Engineer: The target is the single-stranded DNA-binding protein BPT7 domain-containing protein: MRNKIFTTPKGVAWYPHLRTPETFEGSEIGYTIKVMFDTETALKFQQHLEAELEKAKAAFPGKNFKNPFLGASEDNDGNLMFKFKANTSFKTKAGDIIHRTIPIYDSTGKPLDEKADIGTGSVVRVAYSIFPYYKSAQTNGLSLRLEAVQVIEYKAPYSKDAESYGFGTEEGGYVADEDNNSDLFPPDEVAADEGADF

The starting minibinder is: SEMEELEAYKERLQEELEEVKKEFKETVKKLKEAQAAEEDGDSEIVSYLKGIRERLMNQIRLLKRLIRLIDELMKKEEEEEANQ

The two are predicted to dock like this:
Amino acid sequence: MRNKIFTTPKGVAWYPHLRTPETFEGSEIGYTIKVMFDTETALKFQQHLEAELEKAKAAFPGKNFKNPFLGASEDNDGNLMFKFKANTSFKTKAGDIIHRTIPIYDSTGKPLDEKADIGTGSVVRVAYSIFPYYKSAQTNGLSLRLEAVQVIEYKAPYSKDAESYGFGTEEGGYVADEDNNSDLFPPDEVAADEGADF
Amino acid sequence: SEMEELEAYKERLQEELEEVKKEFKETVKKLKEAQAAEEDGDSEIVSYLKGIRERLMNQIRLLKRLIRLIDELMKKEEEEEANQ
């Protein structure tokens, strides 16, 4: 059975981990993003996942999907979120480790740089695939694999940007050693001493 | 109608919520029995049951949230009908 790629409606990104993987208690979770929709969209999306689970049950004859997990959860404030996840790497049959990169596209479908990142509050669509699983009657449902993200409205990453904290530039303050920061100190393009000699 | 579809979905979720609540109570009982029977080497079954308890609790929260969202939509539909 081929895995179909789905695309979410527009929603608000919540704590995206598209470049630095999410961790929990020291263990790596993977690349993740949670998406929040308005009420009607959230209910339709939940029903869509329920329908996909019903289709998937044909591959699990005799299995009782008692309390399936469909990718939805609540945050600490009770907001309904849908979580998408990809492992940061996988092994080939030859034993090689291939590292994943989550593609990010702009609103016109053009890819962003591999180092580009987005923050909470960005309006996005998420491309994902659905993987049904059944470990037991108590542990079953759908895994939503994160495939790509399209950014419709951009918000800067919250935790990594001094500007997002409101920090500005202070004159005469401490400046860290940035020997490899070529953007602040471009190479001297003038080799005028050579040209002057002749 | 959309209202009838929302009411049917809510009723199904309420039935599922009651089933999940029953399973949660059974899991808590089994967890207490496993903890009380503790001697050498029972930590694996206790850890398993704790995982099931957490999953069921999250499912209960989700079902309650979905039911609340349906109630929000039903109230909006009633208000729109009253204003027409």

Analyst: Every structure and binding outcome here is a computed prediction, with no assay behind it.

Engineer: How does a design with E23A and R55K compare with the start?

Analyst: It does worse; predicted binding drops. Glu23, in the binder's first helix, hydrogen-bonds to target Asn67, while Arg55, in the second, bonds to the backbone of target Asn67, Gln138 and Asn140. Alanine and lysine keep none of these bonds, and either loss could matter. The starting sequence remains the working design.

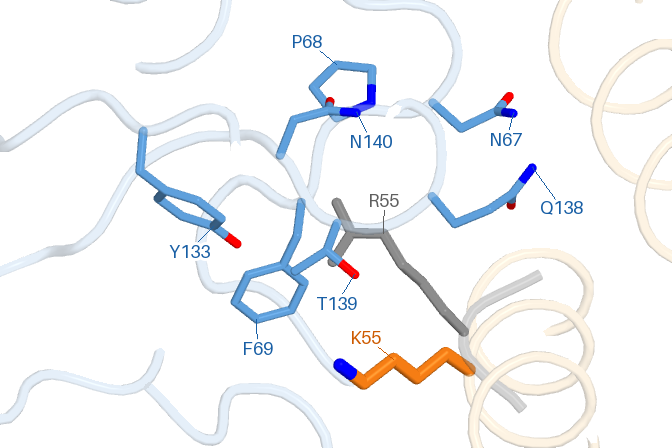
R55K near target Asn67, Gln138 and Asn140, with the old side chain gray, the new one orange and target residues blue. Dashes in these pictures mark polar contacts in a single prediction; the text follows the consensus of the predictions, so the two can differ.

Engineer: With Y9L and I52H, does the binder hold on as well as before?

Analyst: No, its predicted hold is far weaker. Binder Tyr9, in the first helix, hydrogen-bonds to target Glu50, and binder Ile52, in the second, rests against target Gln138. Leucine lacks tyrosine's hydroxyl, but this design cannot be placed reliably, so its contacts are unknown. Both substitutions are dropped.

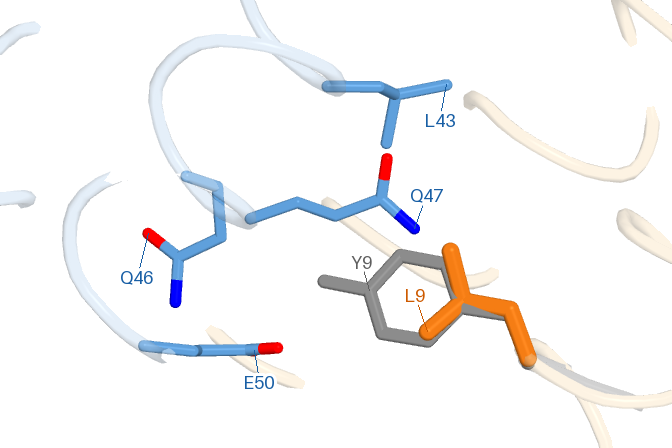
Y9L laid onto the earlier pose, near target Gln47 and Glu50.

Engineer: Does R65K reduce affinity?

Analyst: No, predicted affinity rises sharply. In the second helix, lysine keeps arginine's hydrogen bond to the target's Gly78 backbone and still touches Glu74, but loses the salt bridge to it. The slimmer side chain may fit better, though the contacts don't explain so large a gain. This becomes the working design.

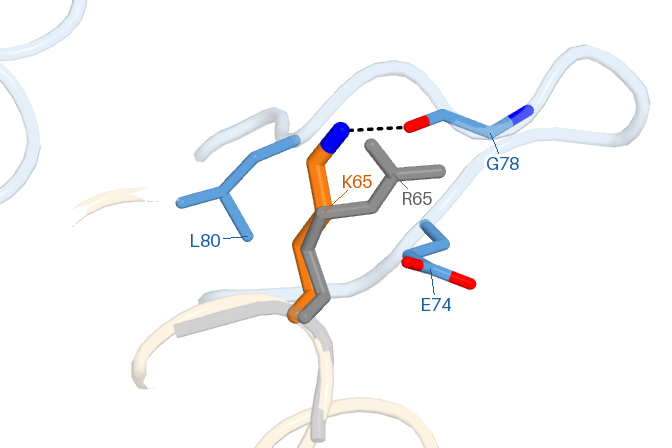
R65K near target Glu74, Gly78 and Leu80, with the old binder laid onto the new pose.

Engineer: What does R61K do to affinity?

Analyst: It leaves predicted affinity about where it is. Either side chain at this second-helix position only grazes target Glu74, and the charge is unchanged. Arg61 stays.

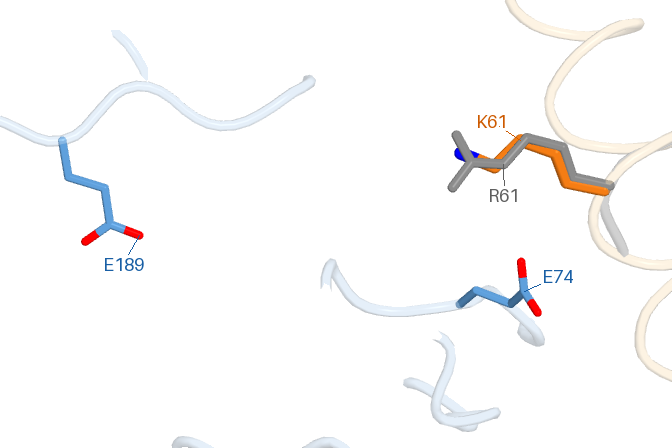
R61K near target Glu74 and Glu189.

Engineer: Does a design with E2R and K32N outperform the working design?

Analyst: No, it is predicted to underperform. Both sit in the first helix. Arg2 turns a like-charge encounter with target Glu40 into a salt bridge, while position 32 has no lasting target contact either way. That looks favorable, so the contacts don't account for the decline. Neither is kept.

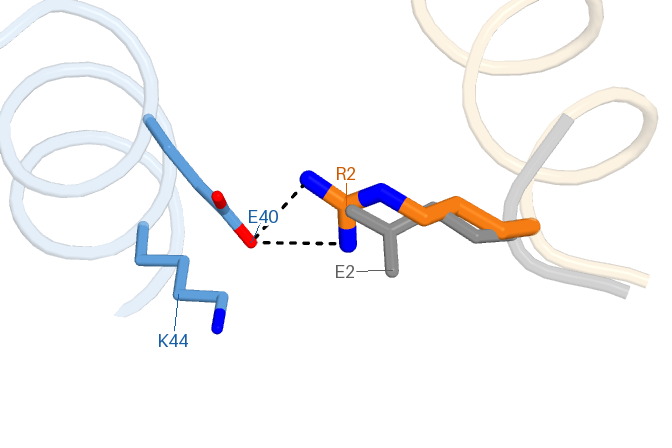
E2R near target Glu40 and Lys44.

Engineer: Would a design with E23D and L69M bind more tightly or less?

Analyst: More tightly, by prediction. Binder Asp23 keeps the hydrogen bond to target Asn67 and adds a salt bridge to Lys66. In the second helix, Met69 retains leucine's contacts with target Thr39 and Leu43 and also reaches Leu80, as suits a long, flexible nonpolar side chain. Either could outweigh binder Arg55 losing its bond to target Gln138. Both join the working design.

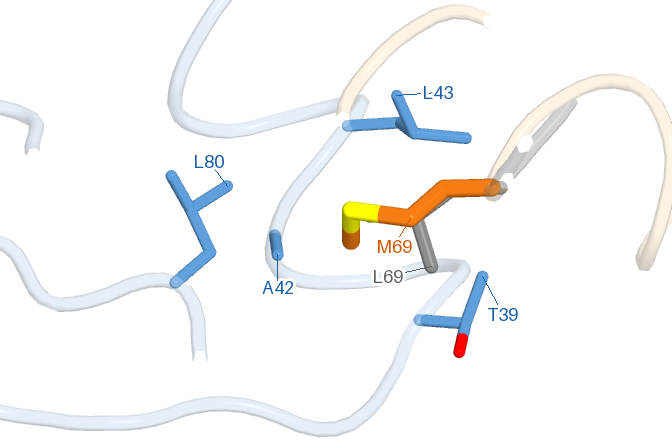
L69M near target Thr39, Leu43 and Leu80.

Engineer: Does the binder keep its grip with L56M and M69Q?

Analyst: No, the modelled grip is far weaker. Binder Leu56, in the second helix, only brushes target Asn67, whereas Met69 lies against target Leu43 and Leu80. A polar glutamine beside those leucines is the likelier culprit, but the substitutions come together and no trustworthy arrangement emerges. Both are dropped.

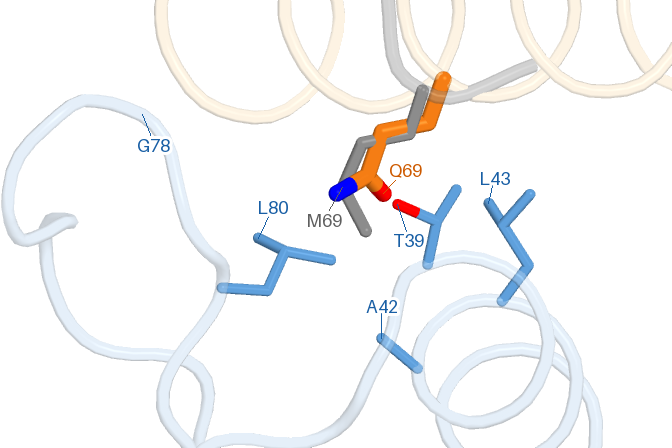
M69Q near target Thr39, Leu43 and Leu80.

Engineer: Do E7K and I70V lower affinity?

Analyst: No, predicted affinity seems steady. Position 7, in the first helix, stays clear of the target, and in the second, the smaller Val70 still meets target Leu43. Binder Arg12 loses its salt bridge to target Glu50, while binder Glu72 gains contact with target Thr39. The working design stands.

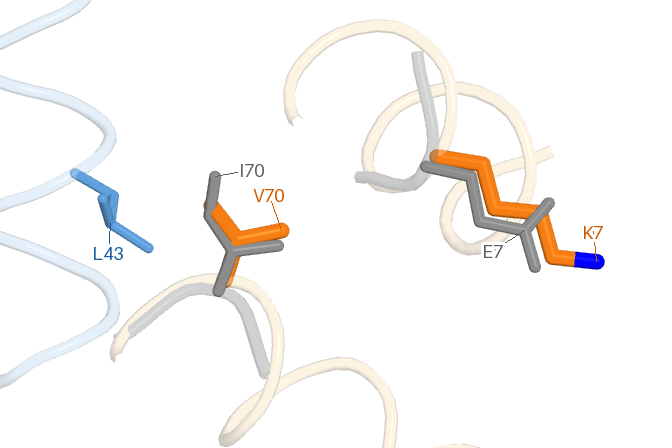
I70V and E7K, with target Leu43.

Engineer: What is the effect of R12K with L62V?

Analyst: They raise predicted affinity. Lys12, in the first helix, preserves the salt bridge to target Glu50. In the second, Leu62 touches target Ala72, whereas Val62 also meets Ser73 and Leu80, perhaps because a shorter side chain lets the helix settle closer. Binder Arg55 gains backbone bonds to target Gln138 and Asn140, although binder Lys65 leaves target Glu74. Credit can't be divided, and both enter the working design.

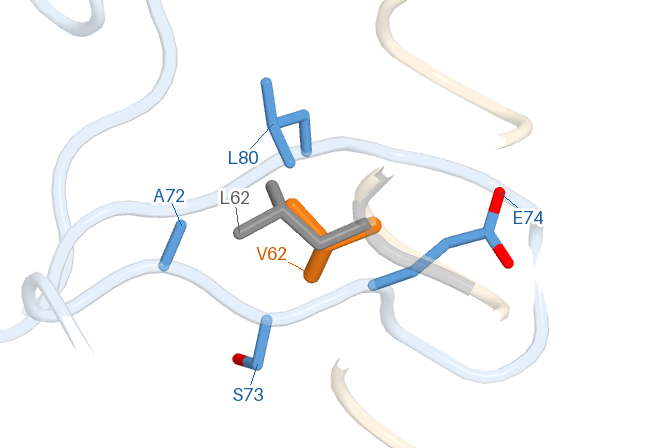
L62V near target Ala72, Ser73 and Leu80, with the old binder laid onto the new pose.

Engineer: Is a design with E54R and L73R ahead of the working design?

Analyst: No, predicted performance is on par. Both lie in the second helix. Position 54 goes from no contact to a salt bridge with target Asp183, while Arg73 largely gives up leucine's contacts with target Thr39, Glu40 and Leu43. The effects may cancel, or both may be small. Neither is kept.

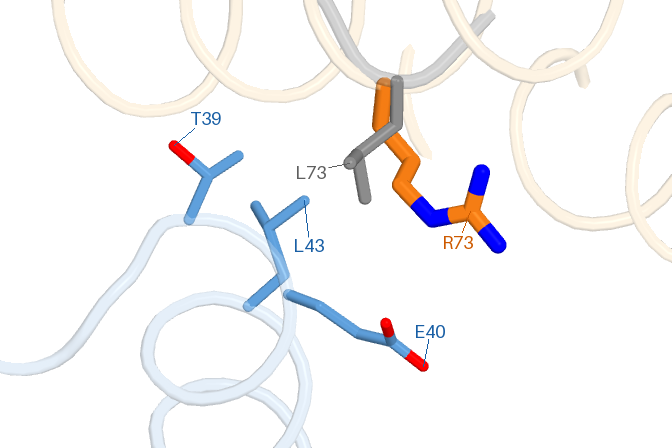
L73R near target Thr39, Glu40 and Leu43.

Engineer: Does L73A alone help or hurt?

Analyst: Neither; predicted binding is about the same. Alanine only skims target Thr39 and Leu43, and binder Leu66 also loses touch with Leu43. As with arginine, this suggests Leu73 contributes little despite its contacts. It stays in the working design.

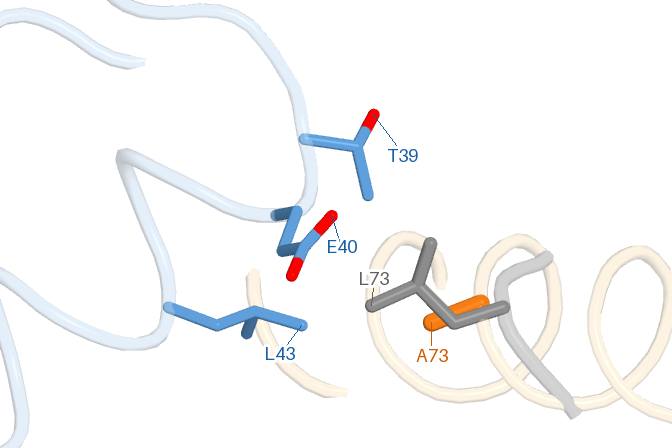
L73A near target Thr39, Glu40 and Leu43.

Engineer: Does the binder hold on just as well with Y9L and N58G?

Analyst: No, it is predicted to hold far less well. Binder Leu9 touches target Leu43 and Gln47 but lacks tyrosine's bond to Glu50. In the second helix, Gly58 loses asparagine's bond to the target's Ala72 backbone and its contact with Ser73, and glycine may also loosen the helix. Binder Arg55 loses its bond to target Asn140 too. Both designs containing Y9L fare badly, but neither isolates it. These substitutions are dropped.

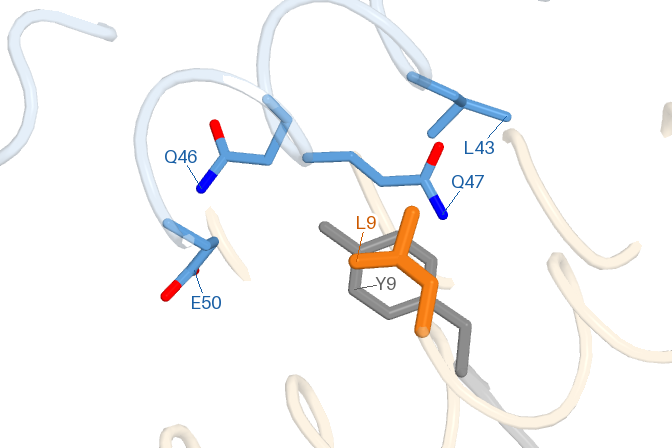
Y9L near target Leu43, Gln47 and Glu50.

Engineer: On the present working design, does R61K cost any affinity?

Analyst: No, computed affinity again seems steady. Lysine, like arginine, sits at the fringe of target Glu74, so Arg61 remains.

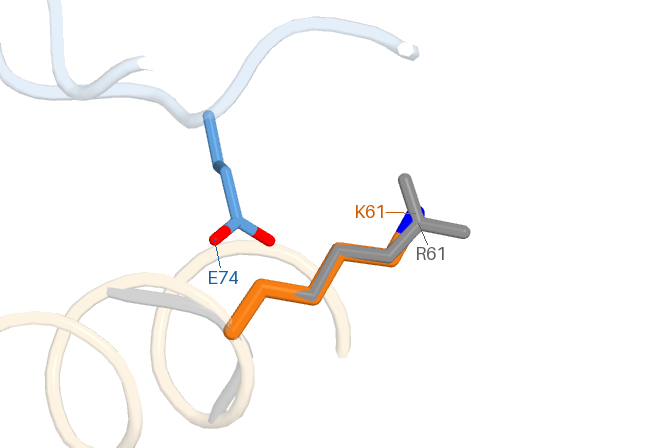
R61K near target Glu74.

Engineer: What does K25R do to affinity?

Analyst: It leaves predicted affinity essentially alone. This first-helix position keeps its charge, and neither side chain engages the target. It isn't carried forward.

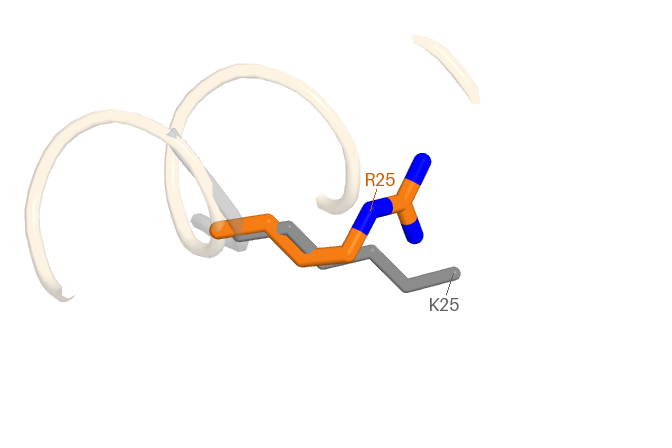
K25R, with no target residue close enough to be drawn.

Engineer: Do L13Y and S47A beat the working design?

Analyst: No, they are predicted to match it. In the first helix, Leu13 scarcely reaches target Glu50, whereas Tyr13 hydrogen-bonds to it. Binder Tyr9 loses its own bond there, so one tyrosine seems simply to replace the other. Position 47, in the second helix, is away from the target before and after. Neither is kept.

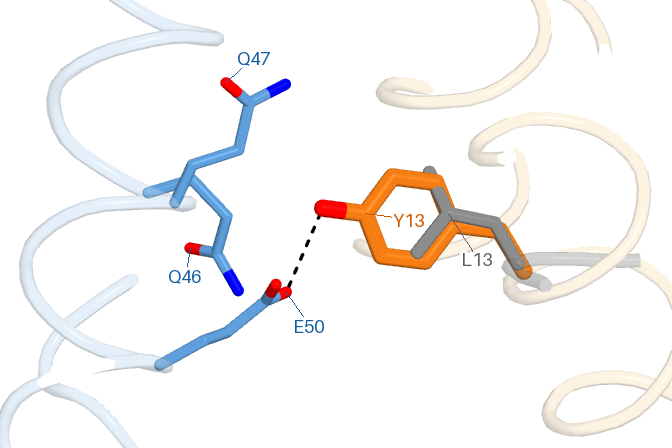
L13Y near target Gln46, Gln47 and Glu50.

Engineer: Which design is best overall?

Analyst: The one carrying R12K, E23D, L62V, R65K and L69M, predicted to bind far better than the start: SEMEELEAYKEKLQEELEEVKKDFKETVKKLKEAQAAEEDGDSEIVSYLKGIRERLMNQIRVLKKLIRMIDELMKKEEEEEANQ

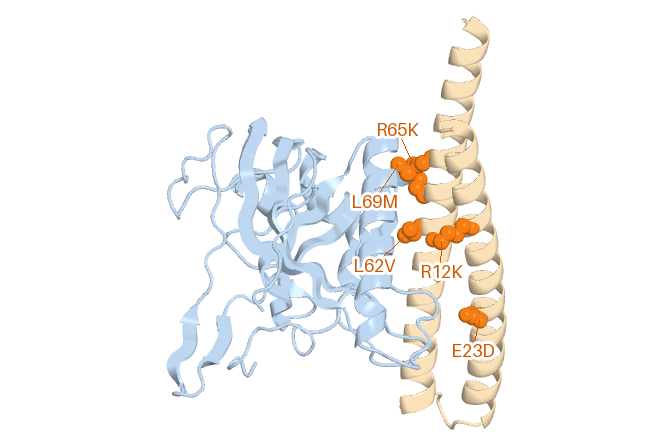
The final complex, target pale blue and binder pale orange, with side chains that differ from the start as orange spheres.

Engineer: What does this target want from a binder?

Analyst: The predictions favor a nonpolar center on the second helix, with compact Val62, Leu66 and flexible Met69 covering the target's Ala72, Leu43 and Leu80 between them. Beside it they favor lysine over arginine at binder position 65, bonding to the target's Gly78 backbone, the only gain traced to a single substitution.

Around that center they favor well-placed polar groups: binder Tyr9 and Lys12 at target Glu50, binder Asp23 at target Lys66 and Asn67, binder Arg55 at the backbone of target Gln138 and Asn140, and binder Asn58 at that of target Ala72. Binder positions 25, 61, 70 and 73 tolerate the changes tried.

The evidence on what to avoid comes from paired substitutions, but it argues against a polar residue at binder position 69 and against stripping the hydrogen-bonding groups at 9, 23, 55 and 58. An extra salt bridge is no guarantee of better predicted binding.